# Design review: an antibody Fv against a bacterial HPt domain-containing protein

The target was a bacterial HPt domain-containing protein: MNELKYDIKKIVEFLGGGIDETIIASLIGIFVSSVNDEFPAFAEAVAADDRSAIHKIGHKLKGSSANLGFEYFRKLCEDLEQHARNDLDFDYKAAFEQLGTEKQSIEEWFDSVKADYGL

The starting Fv, numbered sequentially along each chain: VH: QVQLQQSGAELVKPGASVKLSCTPSGFSLRYLLIQWVKQRPEQGLEWIGRILSASDYKKYDPKFQGKATITADTSSNTAYLQLSSLTSEDTAVYYCASGNAFDGRFIAFAYWGQGTTVTVSS VL: DIEMTQSPSSLGVSVGEKVTMSCKSSQNLFNSGNGINFLAWYQQKPGQSPKLLIYWASNRYSGVPDRFTGTGSGTDFTLTISSVKAEDLAVYYCQQSVDVPFTFGAGTKLELK

In silico complex, binder last:
Amino acid sequence: MNELKYDIKKIVEFLGGGIDETIIASLIGIFVSSVNDEFPAFAEAVAADDRSAIHKIGHKLKGSSANLGFEYFRKLCEDLEQHARNDLDFDYKAAFEQLGTEKQSIEEWFDSVKADYGL
Amino acid sequence: QVQLQQSGAELVKPGASVKLSCTPSGFSLRYLLIQWVKQRPEQGLEWIGRILSASDYKKYDPKFQGKATITADTSSNTAYLQLSSLTSEDTAVYYCASGNAFDGRFIAFAYWGQGTTVTVSS
Amino acid sequence: DIEMTQSPSSLGVSVGEKVTMSCKSSQNLFNSGNGINFLAWYQQKPGQSPKLLIYWASNRYSGVPDRFTGTGSGTDFTLTISSVKAEDLAVYYCQQSVDVPFTFGAGTKLELK
Repeated sequence: MNELKYDIKKIVEFLGGGIDETIIASLIGIFVSSVNDEFPAFAEAVAADDRSAIHKIGHKLKGSSANLGFEYFRKLCEDLEQHARNDLDFDYKAAFEQLGTEKQSIEEWFDSVKADYGL
Repeated sequence: QVQLQQSGAELVKPGASVKLSCTPSGFSLRYLLIQWVKQRPEQGLEWIGRILSASDYKKYDPKFQGKATITADTSSNTAYLQLSSLTSEDTAVYYCASGNAFDGRFIAFAYWGQGTTVTVSS
Repeated sequence: DIEMTQSPSSLGVSVGEKVTMSCKSSQNLFNSGNGINFLAWYQQKPGQSPKLLIYWASNRYSGVPDRFTGTGSGTDFTLTISSVKAEDLAVYYCQQSVDVPFTFGAGTKLELK
């Protein structure tokens, strides 16, 4: 890694409201924990081709990631959600694999910066 | 979606303290940035402060420093507002409010408790 | 602190009428970096808690009827109700979320004639 993929200072600008970098770092930690909690059910839904569950979980994680500026994660969730909502043929397994890769990228980035905020 | 249940009305004497509670139902407090708001009779809304229970983060309006103490207890899933040294100016309805940390509107106050009326009378 | 000034303080209307109310801030609520105005509108009916209507100046919160429209930028903001219904009788508050302490306007009370 030579450049950081994400930037807490940019996230702070997006959210406003007198929220500082320490709050955003805490919220990212909560986001990562929430994604980890949801991912087993999401993986099971994809494996079972459960379009209702894919839609529901995708929608939830789309909303969460948008607030923190994780745009690629958000778009992958949106793709899964909207195809499942419309009951469309789509390579759900490939999209979910990419979502897993992006999840890990966010975690690795956050691990690299979280000590600066006492996490 | 998220319902914030607040404790019941309080009738208290000047100089006493009171501790108000706010409990989200069906959702974990750790995902909420809890805000406290005061509304005096026939007056507008005043922001008191906020807490994020997942961290050590608290913030108060300076004019409520020493008057208000905001805490949270994750084991009981409850946030608290303590008001000390009560005077007639503390007679108000006190709301807890929040946006979900995972909802794009978490700075806006999307969820409001029903309010707790505190009446300070001699 | 950022002062929020609402006008008028009260407004008498008939059902079906178009209503406009103003909110002005003492400081700029617009962030040029992301294009967001950090202003919200709330509705409070008698005996009830406030309810979020509009966030980021112009975004309707989930379940809010499209007759409610927020407009404006910077320091001058407007809430418009295109055709008032009886259930819209309330006090309307604007609130800035640029910086703490968050501050609210004094409210505009909407009454039937």

All structures and binding effects described here were predicted, not measured.

## Heavy F102->R/G104->A/F106->W and light F38->Q

Heavy F102 lay against the target's I30, S34 and S64, heavy G104 made a backbone hydrogen bond to N67, and heavy F106 covered L15, I19 and L27. Light F38 met L15 and G16. Applied to the starting design, these substitutions were predicted to disfavor binding.

Heavy A104 reached target F14 and heavy W106 kept L15 and I19, but light Q38 made little contact. Heavy R102 sat near target K62, so charge repulsion may have compounded the loss of aromatic packing.

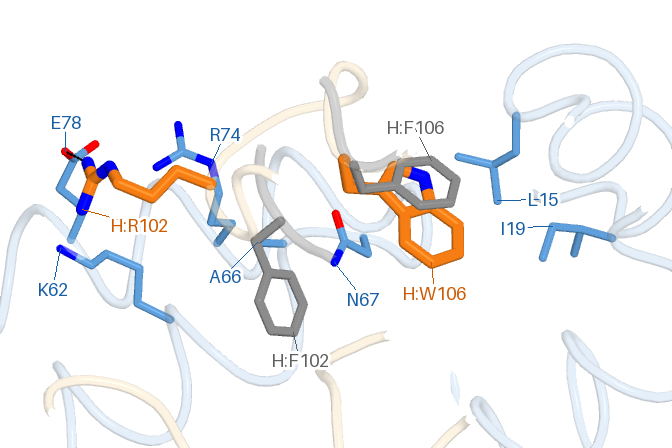
Heavy F102->R/F106->W near target L15, I19, K62 and N67, with the old binder overlaid on the new pose (old side chains gray, new orange, target blue). Only one of the repeated predictions is pictured each time, with dashes for its possible hydrogen bonds; some don't hold up in repeat predictions, and the text doesn't count them.

## Light N31->Y/G33->K

In CDR-L1, light N31 hydrogen-bonded to the backbone of target E13, while light G33 had no stable contact. Compared with the starting design, the pair produced tighter predicted binding and became the running best.

Light Y31 kept the bond and rested against target E13, L15 and G16, and light K33 formed a salt bridge with E13. The broader surface, the complementary charge or both probably helped.

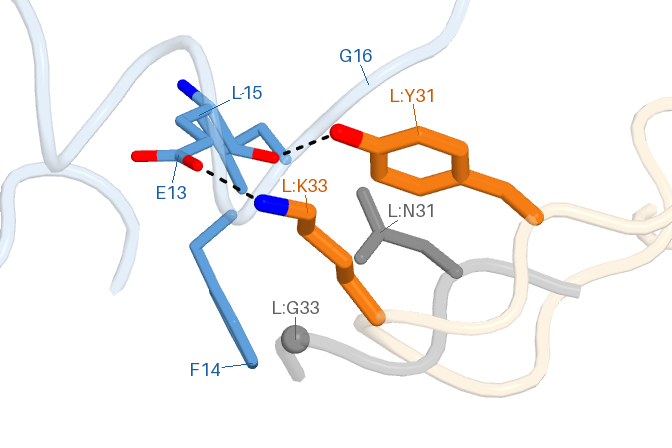
Light N31->Y/G33->K beside target E13, F14, L15 and G16.

## Heavy F102->V/D103->K and light F38->N

Heavy F102 now sat among target I30, F31, S64 and L68, heavy D103 grazed N67, and light F38 covered G16 and G17. With these substitutions, the Fv was predicted to bind far less readily than the running best.

The variant could not be placed reliably on the target. Removing aromatic rings from two separate patches was a plausible cause.

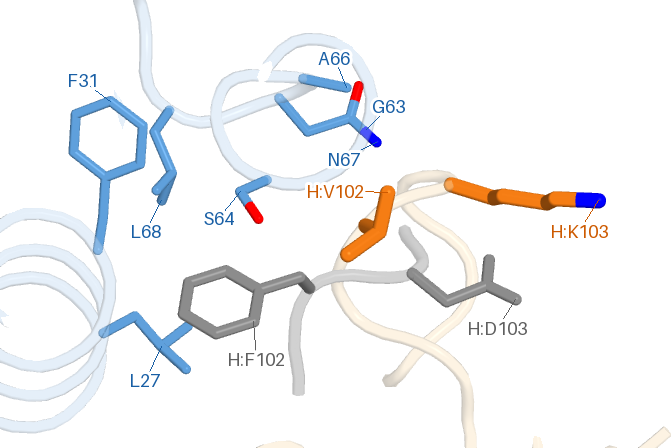
Heavy F102->V/D103->K with target F31, S64, N67 and L68.

## Heavy S55->G/Y57->H/I107->P

Heavy S55 hydrogen-bonded to target S26, heavy Y57 bonded to D20 and lay against T22 and I23, and heavy I107 had no consistent partner. Modelled binding was essentially unaltered, and the running best stood.

Heavy G55 and P107 only skimmed the target, but heavy H57 bonded to T22 and S26, perhaps offsetting the lost interactions.

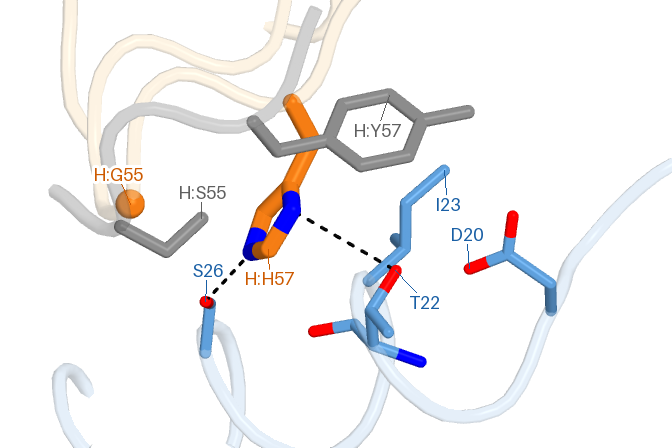
Heavy S55->G/Y57->H near target D20, T22, I23 and S26.

## Heavy D103->S/G104->P

Both of these CDR-H3 residues only brushed target N67. Relative to the running best, predicted binding stayed about the same, and the pair was not kept.

Heavy S103 remained peripheral, while heavy P104 met target L15, I19, I24 and N67. The contacts did not explain why this extra packing brought no benefit.

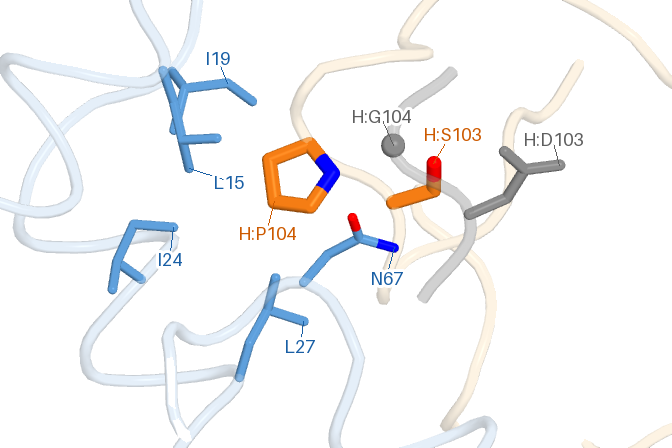
Heavy D103->S/G104->P near target L15, I19, I24 and N67, with the old binder overlaid on the new pose.

## Heavy F106->V and light Y31->N

Heavy F106 rested on target I19 and I23, and light Y31, here returned to its original asparagine, spanned E13, L15 and G16. Applied to the running best, the pair strongly disfavored computed binding.

Heavy V106 lost stable contact, and light N31 scarcely reached E13. Both smaller side chains probably left surface uncovered, although their shares of the loss could not be separated.

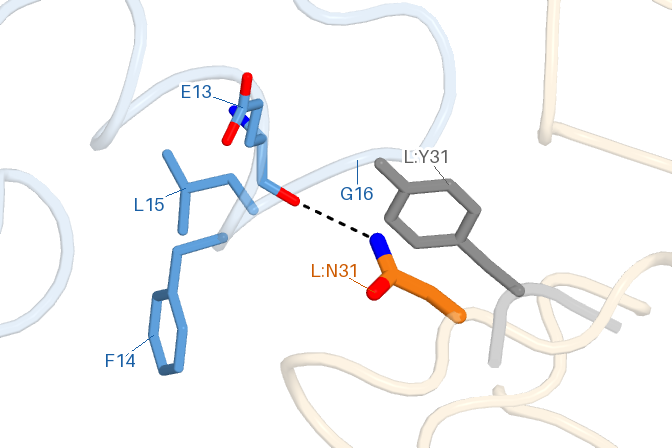
Light Y31->N beside target E13, F14, L15 and G16.

## Heavy R50->T/Y57->V/F102->T and light N34->M

Heavy R50 hydrogen-bonded to the target backbone at G18, as light N34 did at F14 and L15. Heavy Y57 engaged D20, T22 and I23, and heavy F102 occupied the patch around I30 and F31. Compared with the running best, this design produced far looser predicted binding.

No dependable binding arrangement emerged, possibly because several polar and aromatic anchors disappeared together.

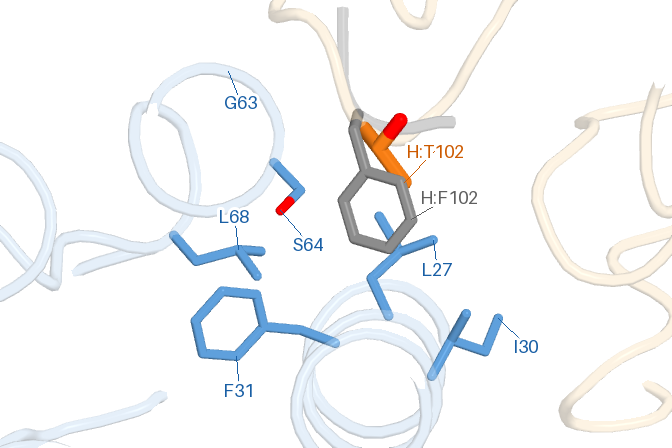
Heavy F102->T overlaid on the earlier design's pose, near target I30, F31, S64 and L68.

## Heavy L52->I/A101->I/I107->L

Heavy L52 touched target S26 and L27, heavy A101 just reached L27, and heavy I107 lacked a stable contact. The substituted Fv was predicted to bind more readily and became the running best.

Heavy I52 shifted to target I23, heavy I101 covered L27 and I30, and heavy L107 met G18 and I19. Together, these aliphatic side chains seemed to fit the hydrophobic helix face and adjoining loop more closely.

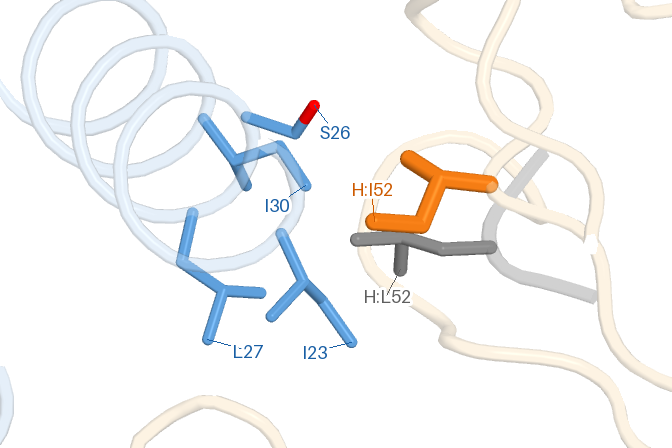
Heavy L52->I near target I23, S26, L27 and I30.

## Heavy G104->P and light V98->R

Heavy G104 grazed target N67, and light V98 shared a backbone-to-backbone hydrogen bond with G18. Modelled binding improved over the running best, and both substitutions were carried forward.

Their contacts hardly changed, although light V100 gained packing against G18. Proline may have stiffened CDR-H3, or arginine may have complemented the acidic target. Proline had brought no gain earlier alongside heavy D103->S, so the cause remained uncertain.

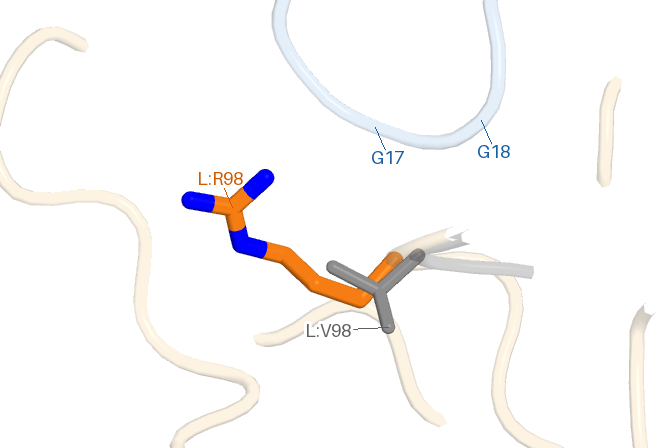
Light V98->R beside target G17 and G18.

## Heavy L107->F and light S97->A/V100->I

Heavy L107 lay along target G17, G18 and I19. Light S97 bonded to G18 through its backbone, and light V100 leaned on the same glycine. Relative to the running best, predicted binding deteriorated.

Light A97 kept the bond, but heavy F107 retained only I19 and light I100 nearly lost G18. The bulkier residues probably fitted this loop less well, despite a new salt bridge between heavy K59 and target D20.

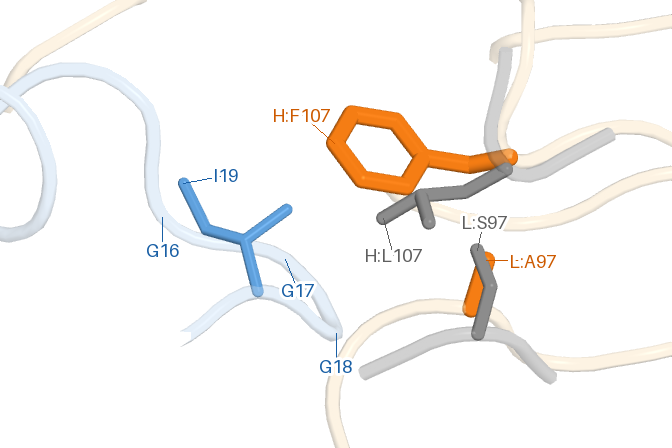
Heavy L107->F and light S97->A around target G16, G17, G18 and I19.

## Heavy Y31->H/R50->L/A54->L/I101->F

Heavy Y31, A54 and I101 surrounded target I30, with I101 also touching L27, while heavy R50 bonded to the G18 backbone. Applied to the running best, the set was predicted to disfavor binding sharply.

Heavy H31 gained bonds to target S33 and D37, and heavy L54 added G29. However, heavy L50 lost G18, heavy F101 lost L27, and neighboring heavy F102 left I30 and F31. Those losses apparently outweighed the additions.

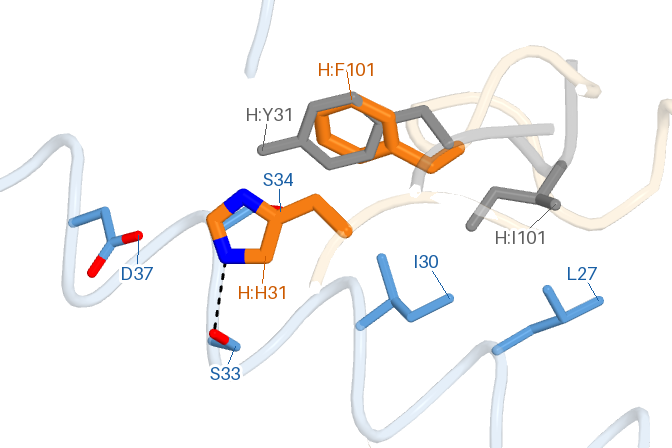
Heavy Y31->H/I101->F near target L27, I30, S33, S34 and D37.

## Heavy R30->S and light F102->R

Heavy R30 hydrogen-bonded to target S33 and formed a salt bridge with D37, while light F102 rested on G18. Against the running best, the pair produced much looser computed binding.

The modelled complex was too uncertain to assign contacts. Serine could not supply the salt bridge, and a charged side chain may have been a poor replacement for the ring against glycine.

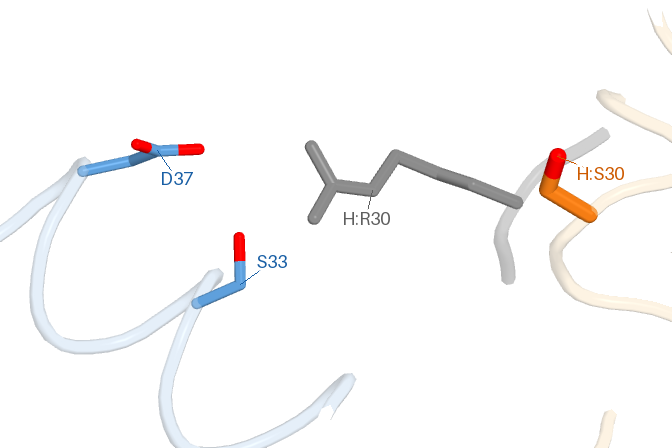
Heavy R30->S with target S33 and D37.

## Heavy Y31->K/F106->Y and light F102->I

Heavy Y31 touched target I30, heavy F106 touched L27, and light F102 touched G18. This Fv was predicted to bind much less readily than the running best.

Heavy K31 approached target K60, heavy Y106 moved to I19, and light I102 lost contact. Heavy R30 also released S33 and D37. Repulsion between the lysines probably added to the cost of these losses.

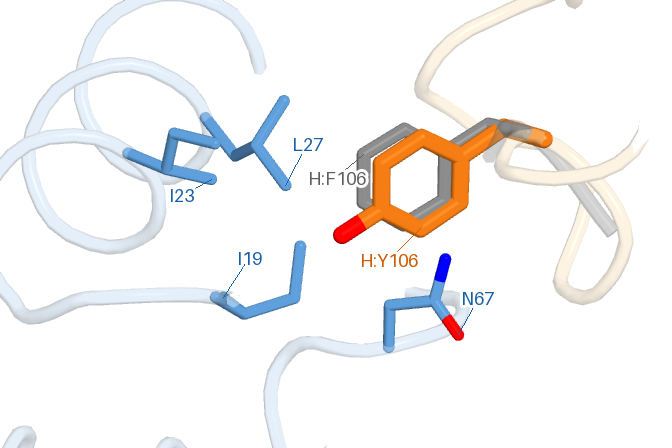
Heavy F106->Y among target I19, I23, L27 and N67.

## Heavy I34->V/D56->G/A108->L and light S97->D

None of the three heavy residues touched the target consistently, while light S97 bonded backbone to backbone with G18. Modelled binding improved, making this design the running best.

The new heavy residues still lacked stable contacts, and light D97 kept the bond. Elsewhere, heavy D103 gained a backbone bond to target N67 and heavy F106 reached I23, while heavy L107 lost G17. An indirect adjustment of the loops seemed plausible, but no single substitution could be credited.

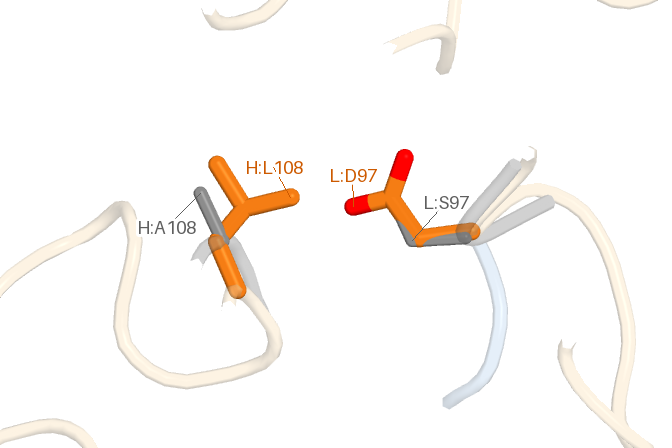
Close-up of light S97->D and heavy A108->L, with no target residue near enough to draw.

## Heavy R50->V/A54->S

Heavy R50 bonded to the backbone of target G18, and heavy A54 touched I30. Relative to the running best, predicted binding declined.

Heavy S54 still met I30, but heavy V50 had no stable partner and heavy L33 lost target I23. The missing arginine hydrogen bond was the likelier cause, although that substitution was never tested alone.

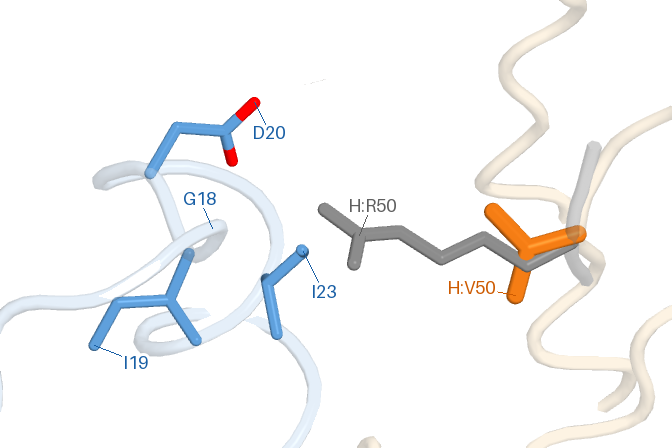
Heavy R50->V near target G18, I19, D20 and I23.

## Heavy I101->N and light Y31->F/D97->N/F102->V

Heavy I101 covered target L27 and I30 and made a backbone bond to N67. Light Y31 bonded to the E13 backbone, and light D97 and F102 both engaged G18. Applied to the running best, these substitutions strongly disfavored predicted binding.

Heavy N101 and light V102 lost contact, light N97 only grazed the glycine loop, and light F31 kept its packing without the hydrogen bond. Weakening several patches at once probably explained the large drop.

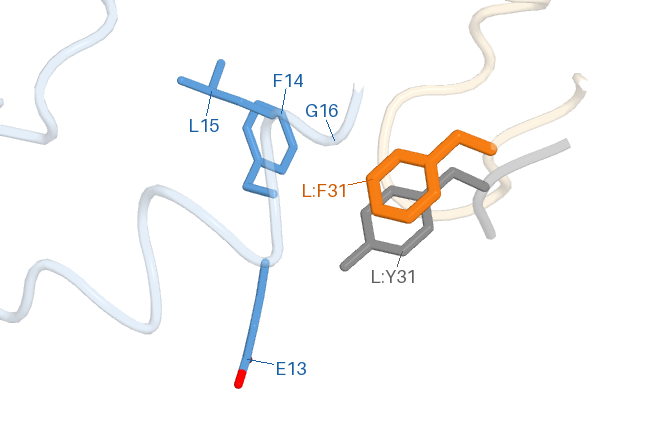
Light Y31->F beside target E13, F14, L15 and G16.

## The retained substitutions and the target's preferences

The best design carried heavy I34->V/L52->I/D56->G/A101->I/G104->P/I107->L/A108->L and light N31->Y/G33->K/S97->D/V98->R. It was predicted to bind far better than the start, with a confidently modelled interface.

Its sequence was: VH: QVQLQQSGAELVKPGASVKLSCTPSGFSLRYLLVQWVKQRPEQGLEWIGRIISASGYKKYDPKFQGKATITADTSSNTAYLQLSSLTSEDTAVYYCASGNIFDPRFLLFAYWGQGTTVTVSS VL: DIEMTQSPSSLGVSVGEKVTMSCKSSQNLFYSKNGINFLAWYQQKPGQSPKLLIYWASNRYSGVPDRFTGTGSGTDFTLTISSVKAEDLAVYYCQQDRDVPFTFGAGTKLELK

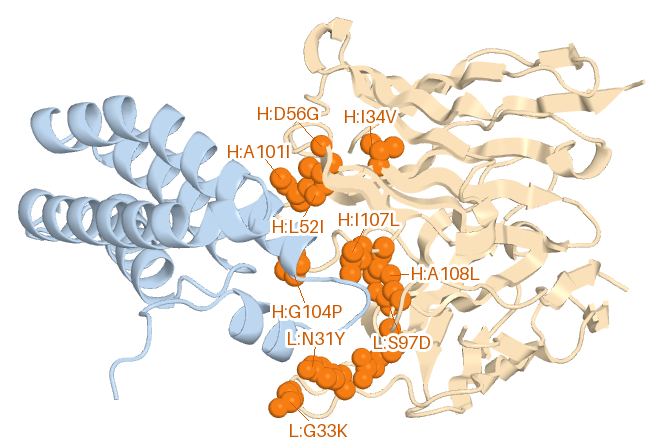
The whole final complex, with the target pale blue, the binder pale orange and side chains that differ from the start as orange spheres.

The predictions favored hydrophobic coverage of target I23, L27, I30 and F31, using isoleucine at heavy 52 and 101 and phenylalanine at heavy 102 and 106. The glycine-rich target loop suited backbone hydrogen bonds to G18 from heavy R50 and light 97 and 98, surrounded by heavy L107 and light F38, V100 and F102. Nearby, tyrosine at light 31 supplied both packing and a hydrogen bond. At the acidic edges, favored designs paired light K33 with target E13 and heavy R30 with target D37.

Because substitutions came in groups, these position-level preferences remained inferences. The predictions argued against shrinking the contacting aromatics, replacing heavy R50, enlarging heavy 101 or 107 to phenylalanine, and placing positive charge at heavy 31 or 102, near target K60 and K62.